Researcher: What surface does the binder cover? The target is an anti-sigma-factor antagonist from Promicromonosporaceae, possibly just one domain, and the binder is a 73-residue minibinder.

Target sequence: MQFIQTVGETTHVVLAGKLDYATASVLMEELRTLEGQGVRRIEFDCTTLDYISSAGIRAMVYAKQKIARGVELDVVLREASANVQGVFAASGLADYFEFAA

Starting binder: SIEEVQREIRGILEELVENGAFEKAEEKSVEEFDKIFLELIRVIMEDKDEEKIKELLKELKKIAEKIKEEAAQ

The two are predicted to dock like this:
């Protein structure tokens, strides 16, 4: 997998470069494989994430809504830039995700 | 207020994602949504021009309804 690094109750994902339409589609397909696998927390490493598109945002909303099937999923974005965090805030999603170092 | 705009944007995203609408709609409509969405976010972050924000939110709502209709076919 390109994005998912380890799968478990806490699952680790790396986002890098530009999360554009094409790469967000790959991310979405990888995230779909997590459905029904007991995932309770996803940690996204955003250290080298430069840009997130509308499609990338949709993939993140999908993860929050669908992976845990009615059990709330903790979604954490680590080391996200101020610009990336600003995009989520402007979209009304600041409280949807946890932003951490 | 900007908080109301942000709540409406979130609601649109939540509904369309929940229904799988982006996967079912025509590609042209999704591309139009993405264009309007990104410009709306840019204006909120940079210009903070309330009239432009209201216009873009109105356009986002129109395209969101079109996407919902296409997904239901």
């Amino acid at each position: 997998m390109q994005f998912i690094q380890t799968v478990g109750e806490t699952t680790h994902v790396v986002l890098a470069g530009k999360l554009d339409y094409a790469t967000a589609s790959v991310l979405m397909e990888e995230l779909r494989t997590l459905e029904g696998q007991g995932v309770r927390r996803i940690e996204f490493d955003c250290t080298t994430l430069d840009y997130i598109s509308s499609a990338g945002i949709r993939a993140m909303v999908y993860a929050k809504q669908k992976i845990a099937r009615g059990v709330e999923l903790d979604v954490v974005l680590r080391e996200a830039s101020a610009n990336v965090q600003g995009v989520f805030a402007a979209s009304g999603l600041a409280d949807y995700f946890e932003f951490a170092a | 207020s900007i908080e109301e705009v942000q709540r409406e944007i979130r609601g649109i995203l939540e509904e369309l994602v929940e229904n799988g609408a982006f996967e079912k709609a025509e590609e042209k409509s999704v591309e139009e949504f993405d264009k309007i969405f990104l410009e709306l976010i840019r204006v909120i972050m940079e210009d903070k021009d309330e009239e432009k924000i209201k216009e873009l939110l109105k356009e986002l709502k129109k395209i969101a309804e079109k996407i919902k209709e296409e997904a239901a076919q």

Modeller: A patch of helices and adjoining loops. The binder's first helix runs from target A89 past Y96 to V61 and Q65, while its second lies over target S54, R58, V87 and A90. Every structure and binding effect here is a computed prediction, not a measurement. Each design is compared with the incumbent, the best so far, beginning with the starting binder.

Researcher: What happens with R to Y at position 10, I to E at 41 and M to R at 45?

Modeller: That design is predicted to bind far more weakly, in a different pose. Binder Y10 leaves target G92, L93 and Y96 for Y62 and Q65. Positions 41 and 45 abandon the nonpolar patch around target V87 and A90: E41 meets V61, and R45 reaches G92 and Y96. Charges probably suit that patch poorly, but the swaps can't be separated.

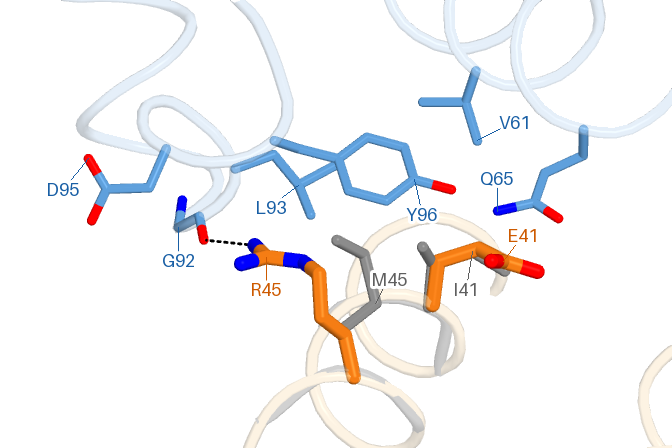
M to R at 45 and I to E at 41 near target V61, G92 and Y96, with the old binder overlaid on the new pose, old side chains gray, new ones orange and target residues blue. Each close-up shows one of several predicted models, with close polar atoms joined by dashes; some don't hold up in repeat predictions, and the text doesn't count them.

Researcher: And L to I at position 13, E to K at 18 and I to E at 41?

Modeller: These are expected to hurt badly. Binder I13 meets target V61, and K18 keeps the backbone hydrogen bonds to target Q65 and K66. Binder E41 retains target V87 but loses A90 and S91. A carboxylate on nonpolar surface is a plausible culprit, though it isn't tested alone.

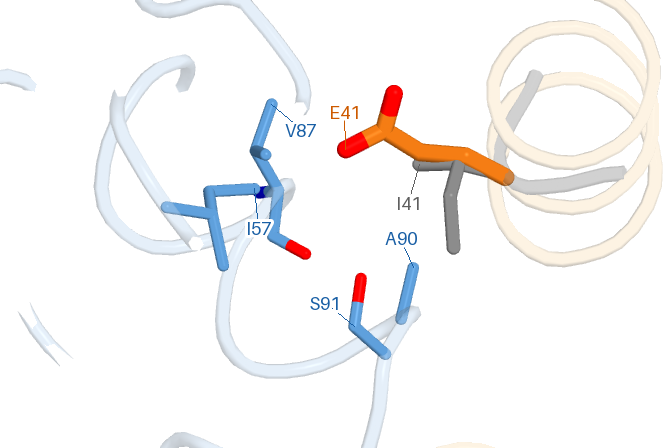
I to E at 41, with target V87, A90 and S91.

Researcher: What about just Q to M at position 6?

Modeller: Predicted binding is about unchanged. Methionine still touches target A90, but gives up G92 and the hydrogen bond to A89's backbone, so that bond seems dispensable.

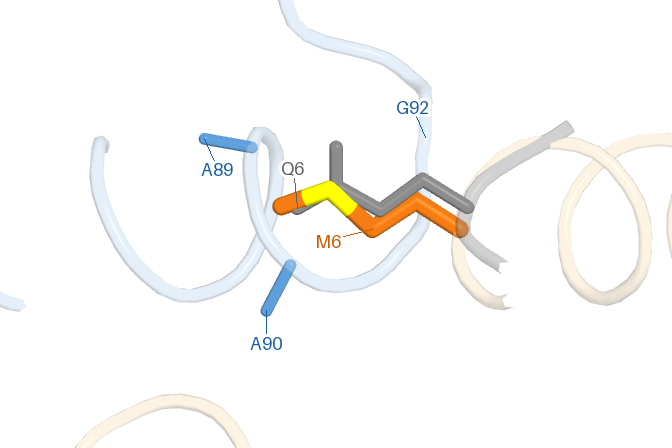
Q to M at 6, with target A89, A90 and G92.

Researcher: V to I at position 17?

Modeller: The swap is predicted to weaken binding. Isoleucine meets the same target V61, Y62 and Q65, but contacts shift along the helix: binder L13 gains target R58 and L93, while binder I9 loses S91 and E18 loses its bond to Q65. The extra carbon may disturb a snug fit.

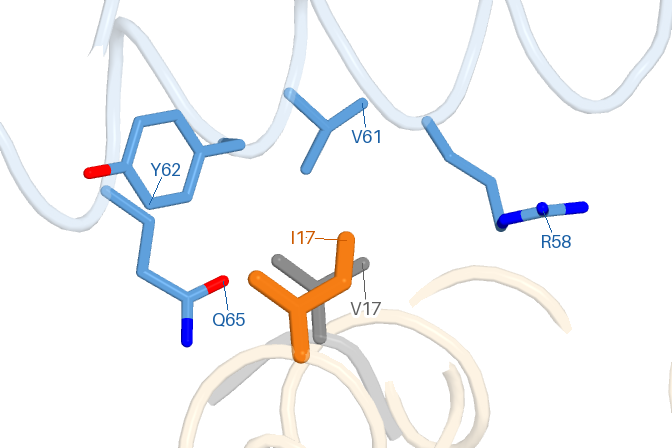
V to I at 17, with target V61, Y62 and Q65.

Researcher: Suppose we combine I to M at position 9, R to V at 10 and F to L at 37.

Modeller: Little change in binding is expected. Binder M9 keeps target S91, and V10 keeps G92, L93 and Y96. Binder L37 loses target I57 and only grazes S54. In this combination, neither the arginine nor the ring appears essential.

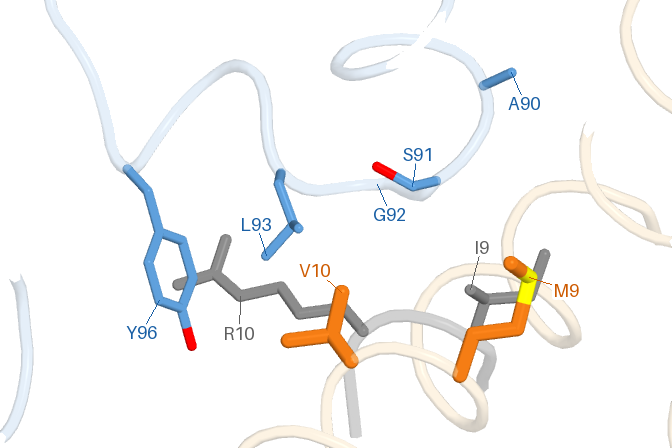
R to V at 10 and I to M at 9, with target S91, G92, L93 and Y96.

Researcher: How does F to W at position 22 fare?

Modeller: It is predicted to bind more weakly. Either ring rests against target R58 from the binder's loop, but nearby binder E18 loses its backbone bond to target Q65. The larger ring may be awkward here, though the contacts explain little.

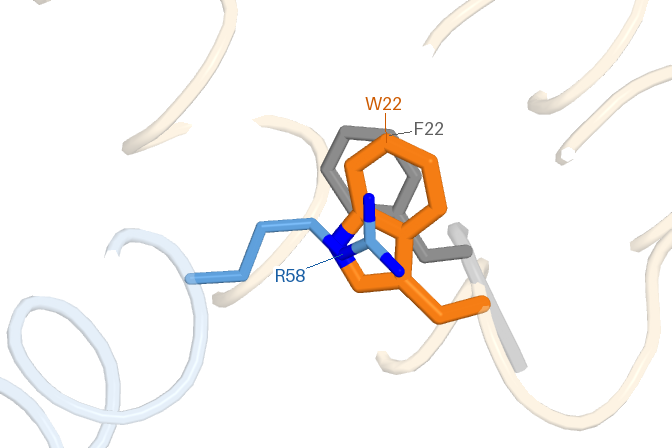
F to W at 22, with target R58.

Researcher: And R to W at position 10?

Modeller: That is expected to hurt greatly. Tryptophan keeps target L93 and Y96 and trades G92 for V61. Binder E14 loses all contact with target Y96, and E18 its bond to Q65. Since valine is tolerated in combination, rigid bulk seems a likelier problem than lost charge.

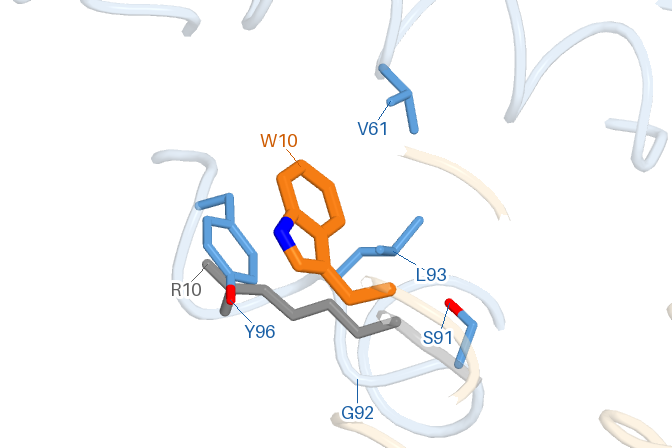
R to W at 10, with target V61, G92, L93 and Y96.

Researcher: I to Y at position 44?

Modeller: The model predicts weaker binding. Tyrosine still touches target A90, but binder M45 loses that residue and I41 loses target S91, despite new bonds from binder R10 to the target backbone. The ring probably crowds its neighbours on this small patch.

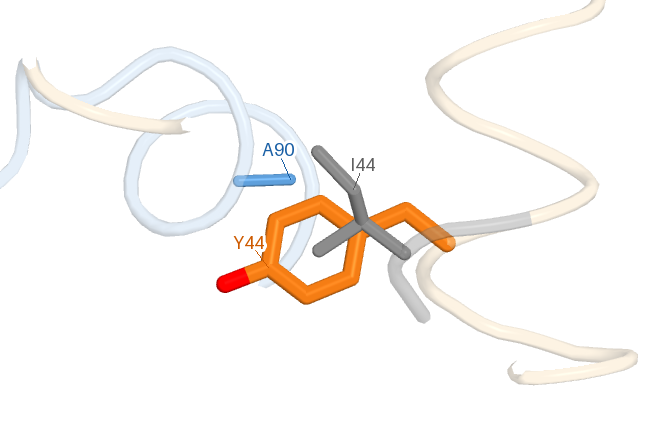
I to Y at 44, with target A90.

Researcher: What of Q to M at position 6, I to L at 9 and R to Y at 10?

Modeller: Together they are predicted to weaken binding sharply. The pose changes, binder M6 and L9 find no lasting contact, and Y10 moves from the target's G92 loop to Q65. Given the tryptophan result, I suspect the ring, without proof.

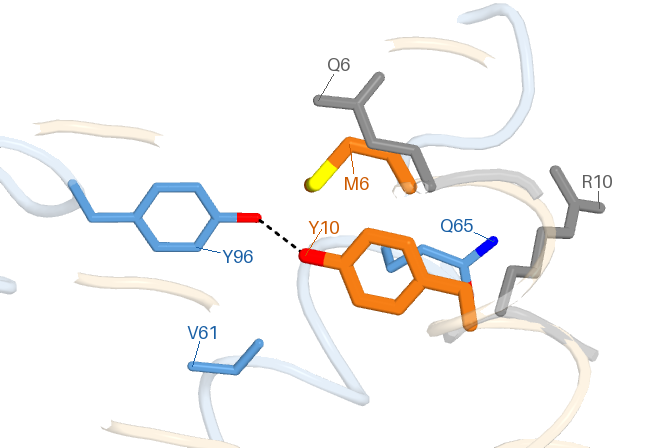
R to Y at 10 and Q to M at 6, with target V61, Q65 and Y96 and the old binder overlaid on the new pose.

Researcher: R to N at position 10, E to L at 18 and I to M at 41?

Modeller: This design is predicted to bind much more weakly. The original residues touch the target around G92, Q65 and V87 respectively, so widely separated footholds change at once. No reliable pose emerges, leaving no new contacts to interpret.

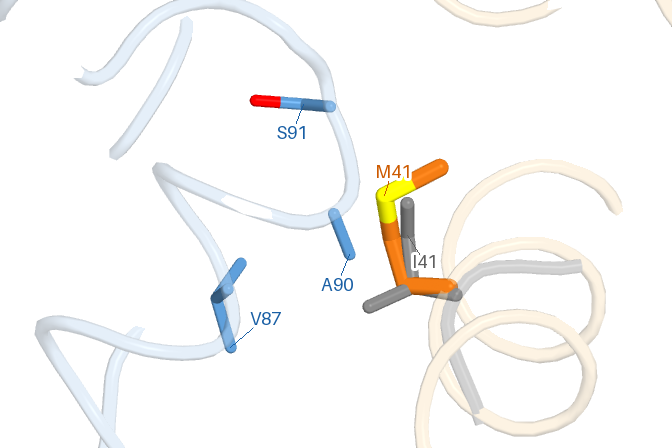
I to M at 41, with target V87, A90 and S91.

Researcher: What does D to Q at position 34 do?

Modeller: It is expected to hurt. Aspartate hydrogen-bonds to target S54 and forms a salt bridge with R58. The longer, neutral glutamine does neither and only brushes the area, so it probably places its polar group poorly.

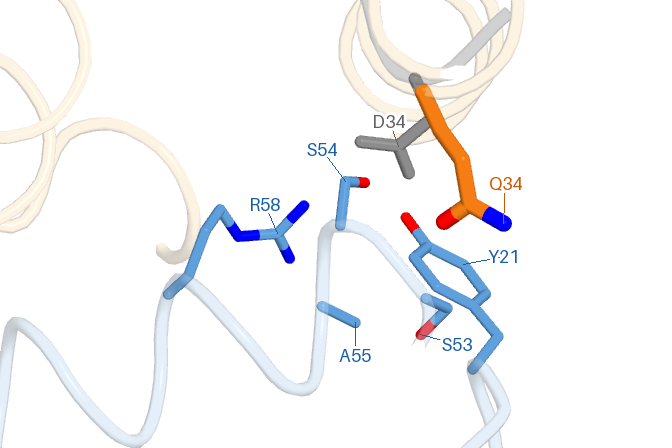
D to Q at 34, with target Y21, S54 and R58.

Researcher: L to M at position 38?

Modeller: This swap is predicted to strengthen binding, and the design becomes the incumbent. Leucine hardly reaches target Y51 and S54, whereas methionine settles against S53 and S54. Its longer, flexible chain plausibly fills a gap.

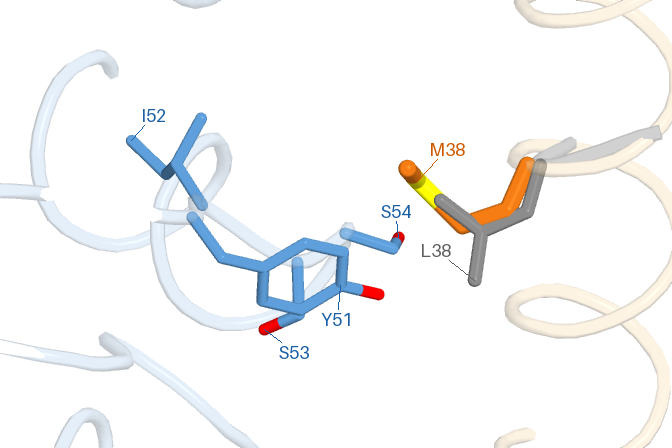
L to M at 38, with target Y51, S53 and S54.

Researcher: With M38 carried forward, what about E to R at position 27?

Modeller: Predicted binding hardly moves, so the incumbent stays. Arginine lies against target Y21, which glutamate only skims, but that peripheral contact seems to add little.

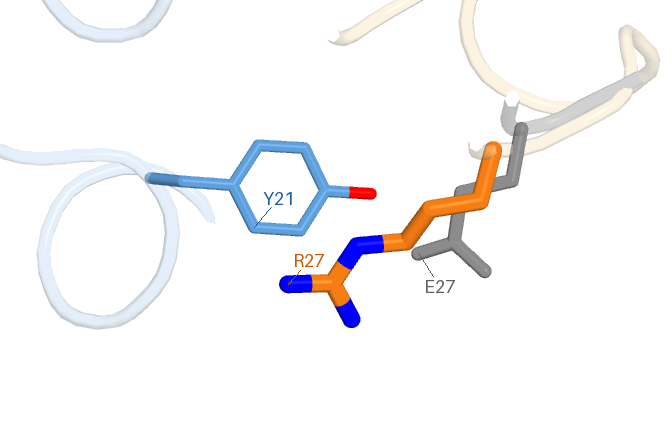
E to R at 27, with target Y21.

Researcher: E to L at position 14?

Modeller: The design is predicted to bind more tightly and takes over as incumbent. Leucine gives up the hydrogen bond to target Y96 but still touches its ring, adds V61 and keeps the backbone bond to Q65. Nonpolar contact likely suits this spot better than a charge. Binder R10 also gains a salt bridge with target D95 and a bond to G92's backbone, and binder L13 gains target R58.

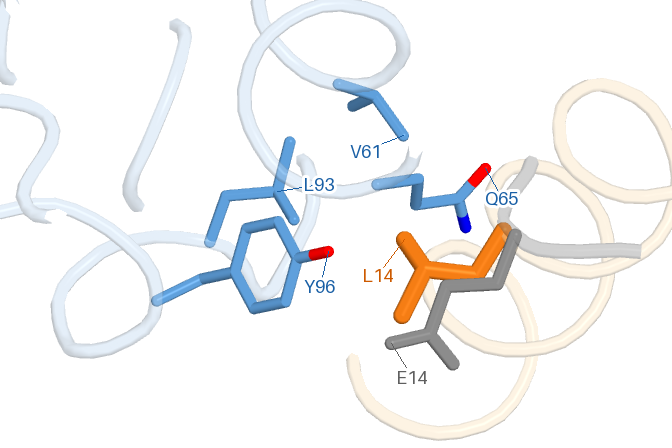
E to L at 14, with target V61, Q65 and Y96.

Researcher: Now with both L14 and M38, how does E to R at position 27 do?

Modeller: Again, no real change in binding is predicted, although arginine once more makes fuller contact with target Y21.

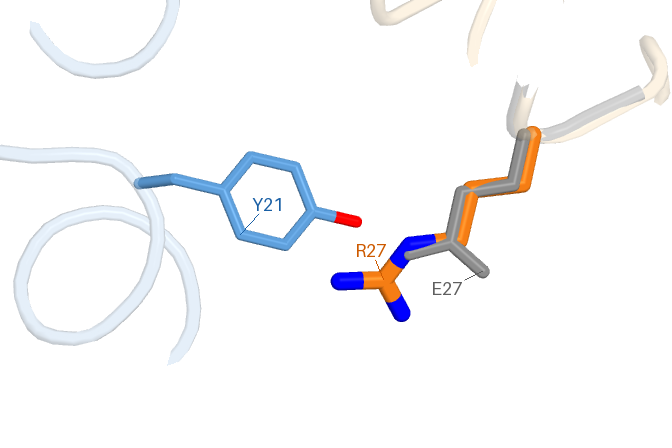
E to R at 27, with target Y21.

Researcher: And Q to M at position 6 on this incumbent?

Modeller: It is expected neither to help nor to hurt. As before, methionine keeps target A90 and drops A89 and G92.

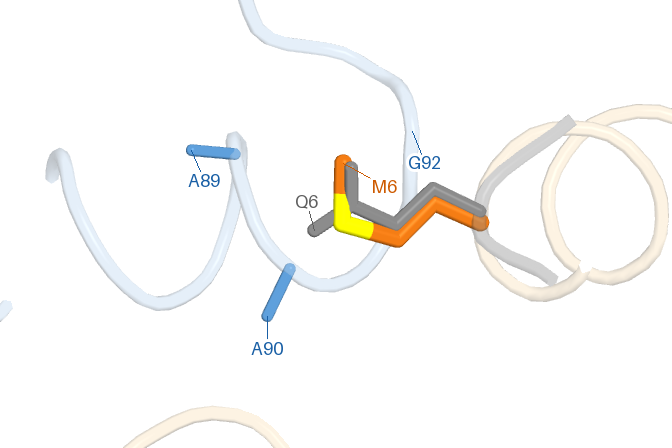
Q to M at 6, with target A89, A90 and G92.

Researcher: R to T at position 10, V to Q at 17 and F to Q at 37?

Modeller: The combination is predicted to weaken binding. Binder T10 bonds to the backbone of target S91 and G92 but loses L93, Y96 and D95. Binder Q17 loses target R58 and puts an amide against V61. Binder Q37 trades contact with target I57 for hydrogen bonds to S54 and S91. The new bonds may not repay the lost packing, but no single swap can be blamed.

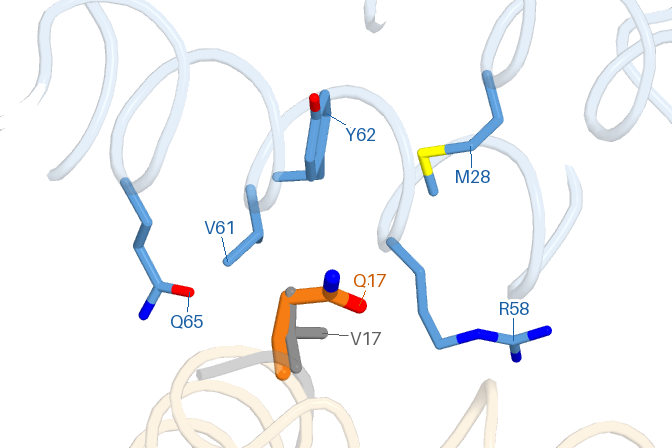
V to Q at 17, with target R58, V61, Y62 and Q65.

Researcher: E to K at position 27?

Modeller: Binding is predicted to stay level. Like glutamate, lysine scarcely reaches target Y21, so charge seems unimportant here.

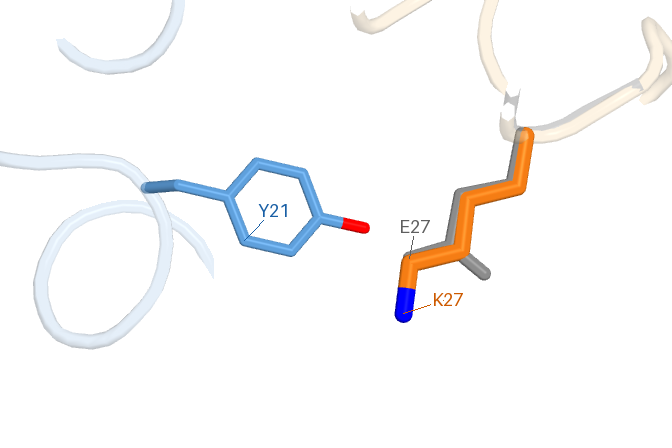
E to K at 27, with target Y21.

Researcher: What about F to I at position 22, D to N at 34 and F to H at 37?

Modeller: These are expected to help, giving a new incumbent. Binder I22 keeps target R58. Binder N34 keeps its bond to target S54 and replaces the R58 salt bridge with a hydrogen bond, suggesting that length matters more than charge there. Binder H37 loses target I57 but bonds to S54 and S91 while keeping a ring against S54. Binder I41 loses target S91, and M45 loses A90. The credit belongs to the swaps as a group.

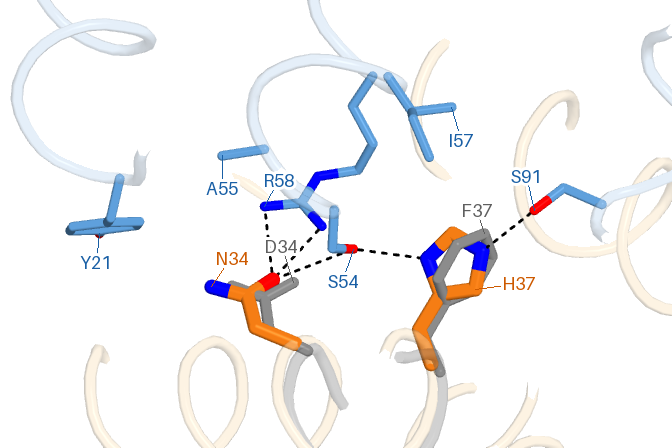
D to N at 34 and F to H at 37, with target S54, R58 and S91.

Researcher: Which design is best overall?

Modeller: That one, carrying L14, I22, N34, H37 and M38. It is predicted to bind far more tightly than the start, with a confidently modelled interface.

Final binder: SIEEVQREIRGILLELVENGAIEKAEEKSVEEFNKIHMELIRVIMEDKDEEKIKELLKELKKIAEKIKEEAAQ

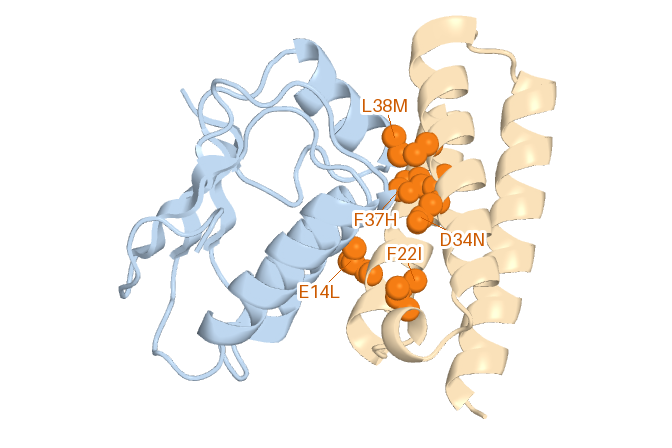
The final complex, with the target pale blue, the binder pale orange and side chains that differ from the start as orange spheres.

Researcher: So what does this target want from a binder?

Modeller: The predictions favor nonpolar side chains of moderate size: binder L14 between target V61 and Y96, V17 against V61 and Y62, M38 beside S53 and S54, and I41, I44 and M45 over V87 and A90. Near target S54, R58 and S91 they favor compact hydrogen-bonding residues, binder N34 and H37, supported only jointly with I22. Binder R10 suits the target loop from G92 to Y96, though valine is tolerated in combination. Binder positions 6 and 27 accept the swaps tried. The predictions argue against large rings at binder positions 10, 22 and 44, extra bulk at 17, glutamine at 34 and, less certainly, charges at 41 and 45.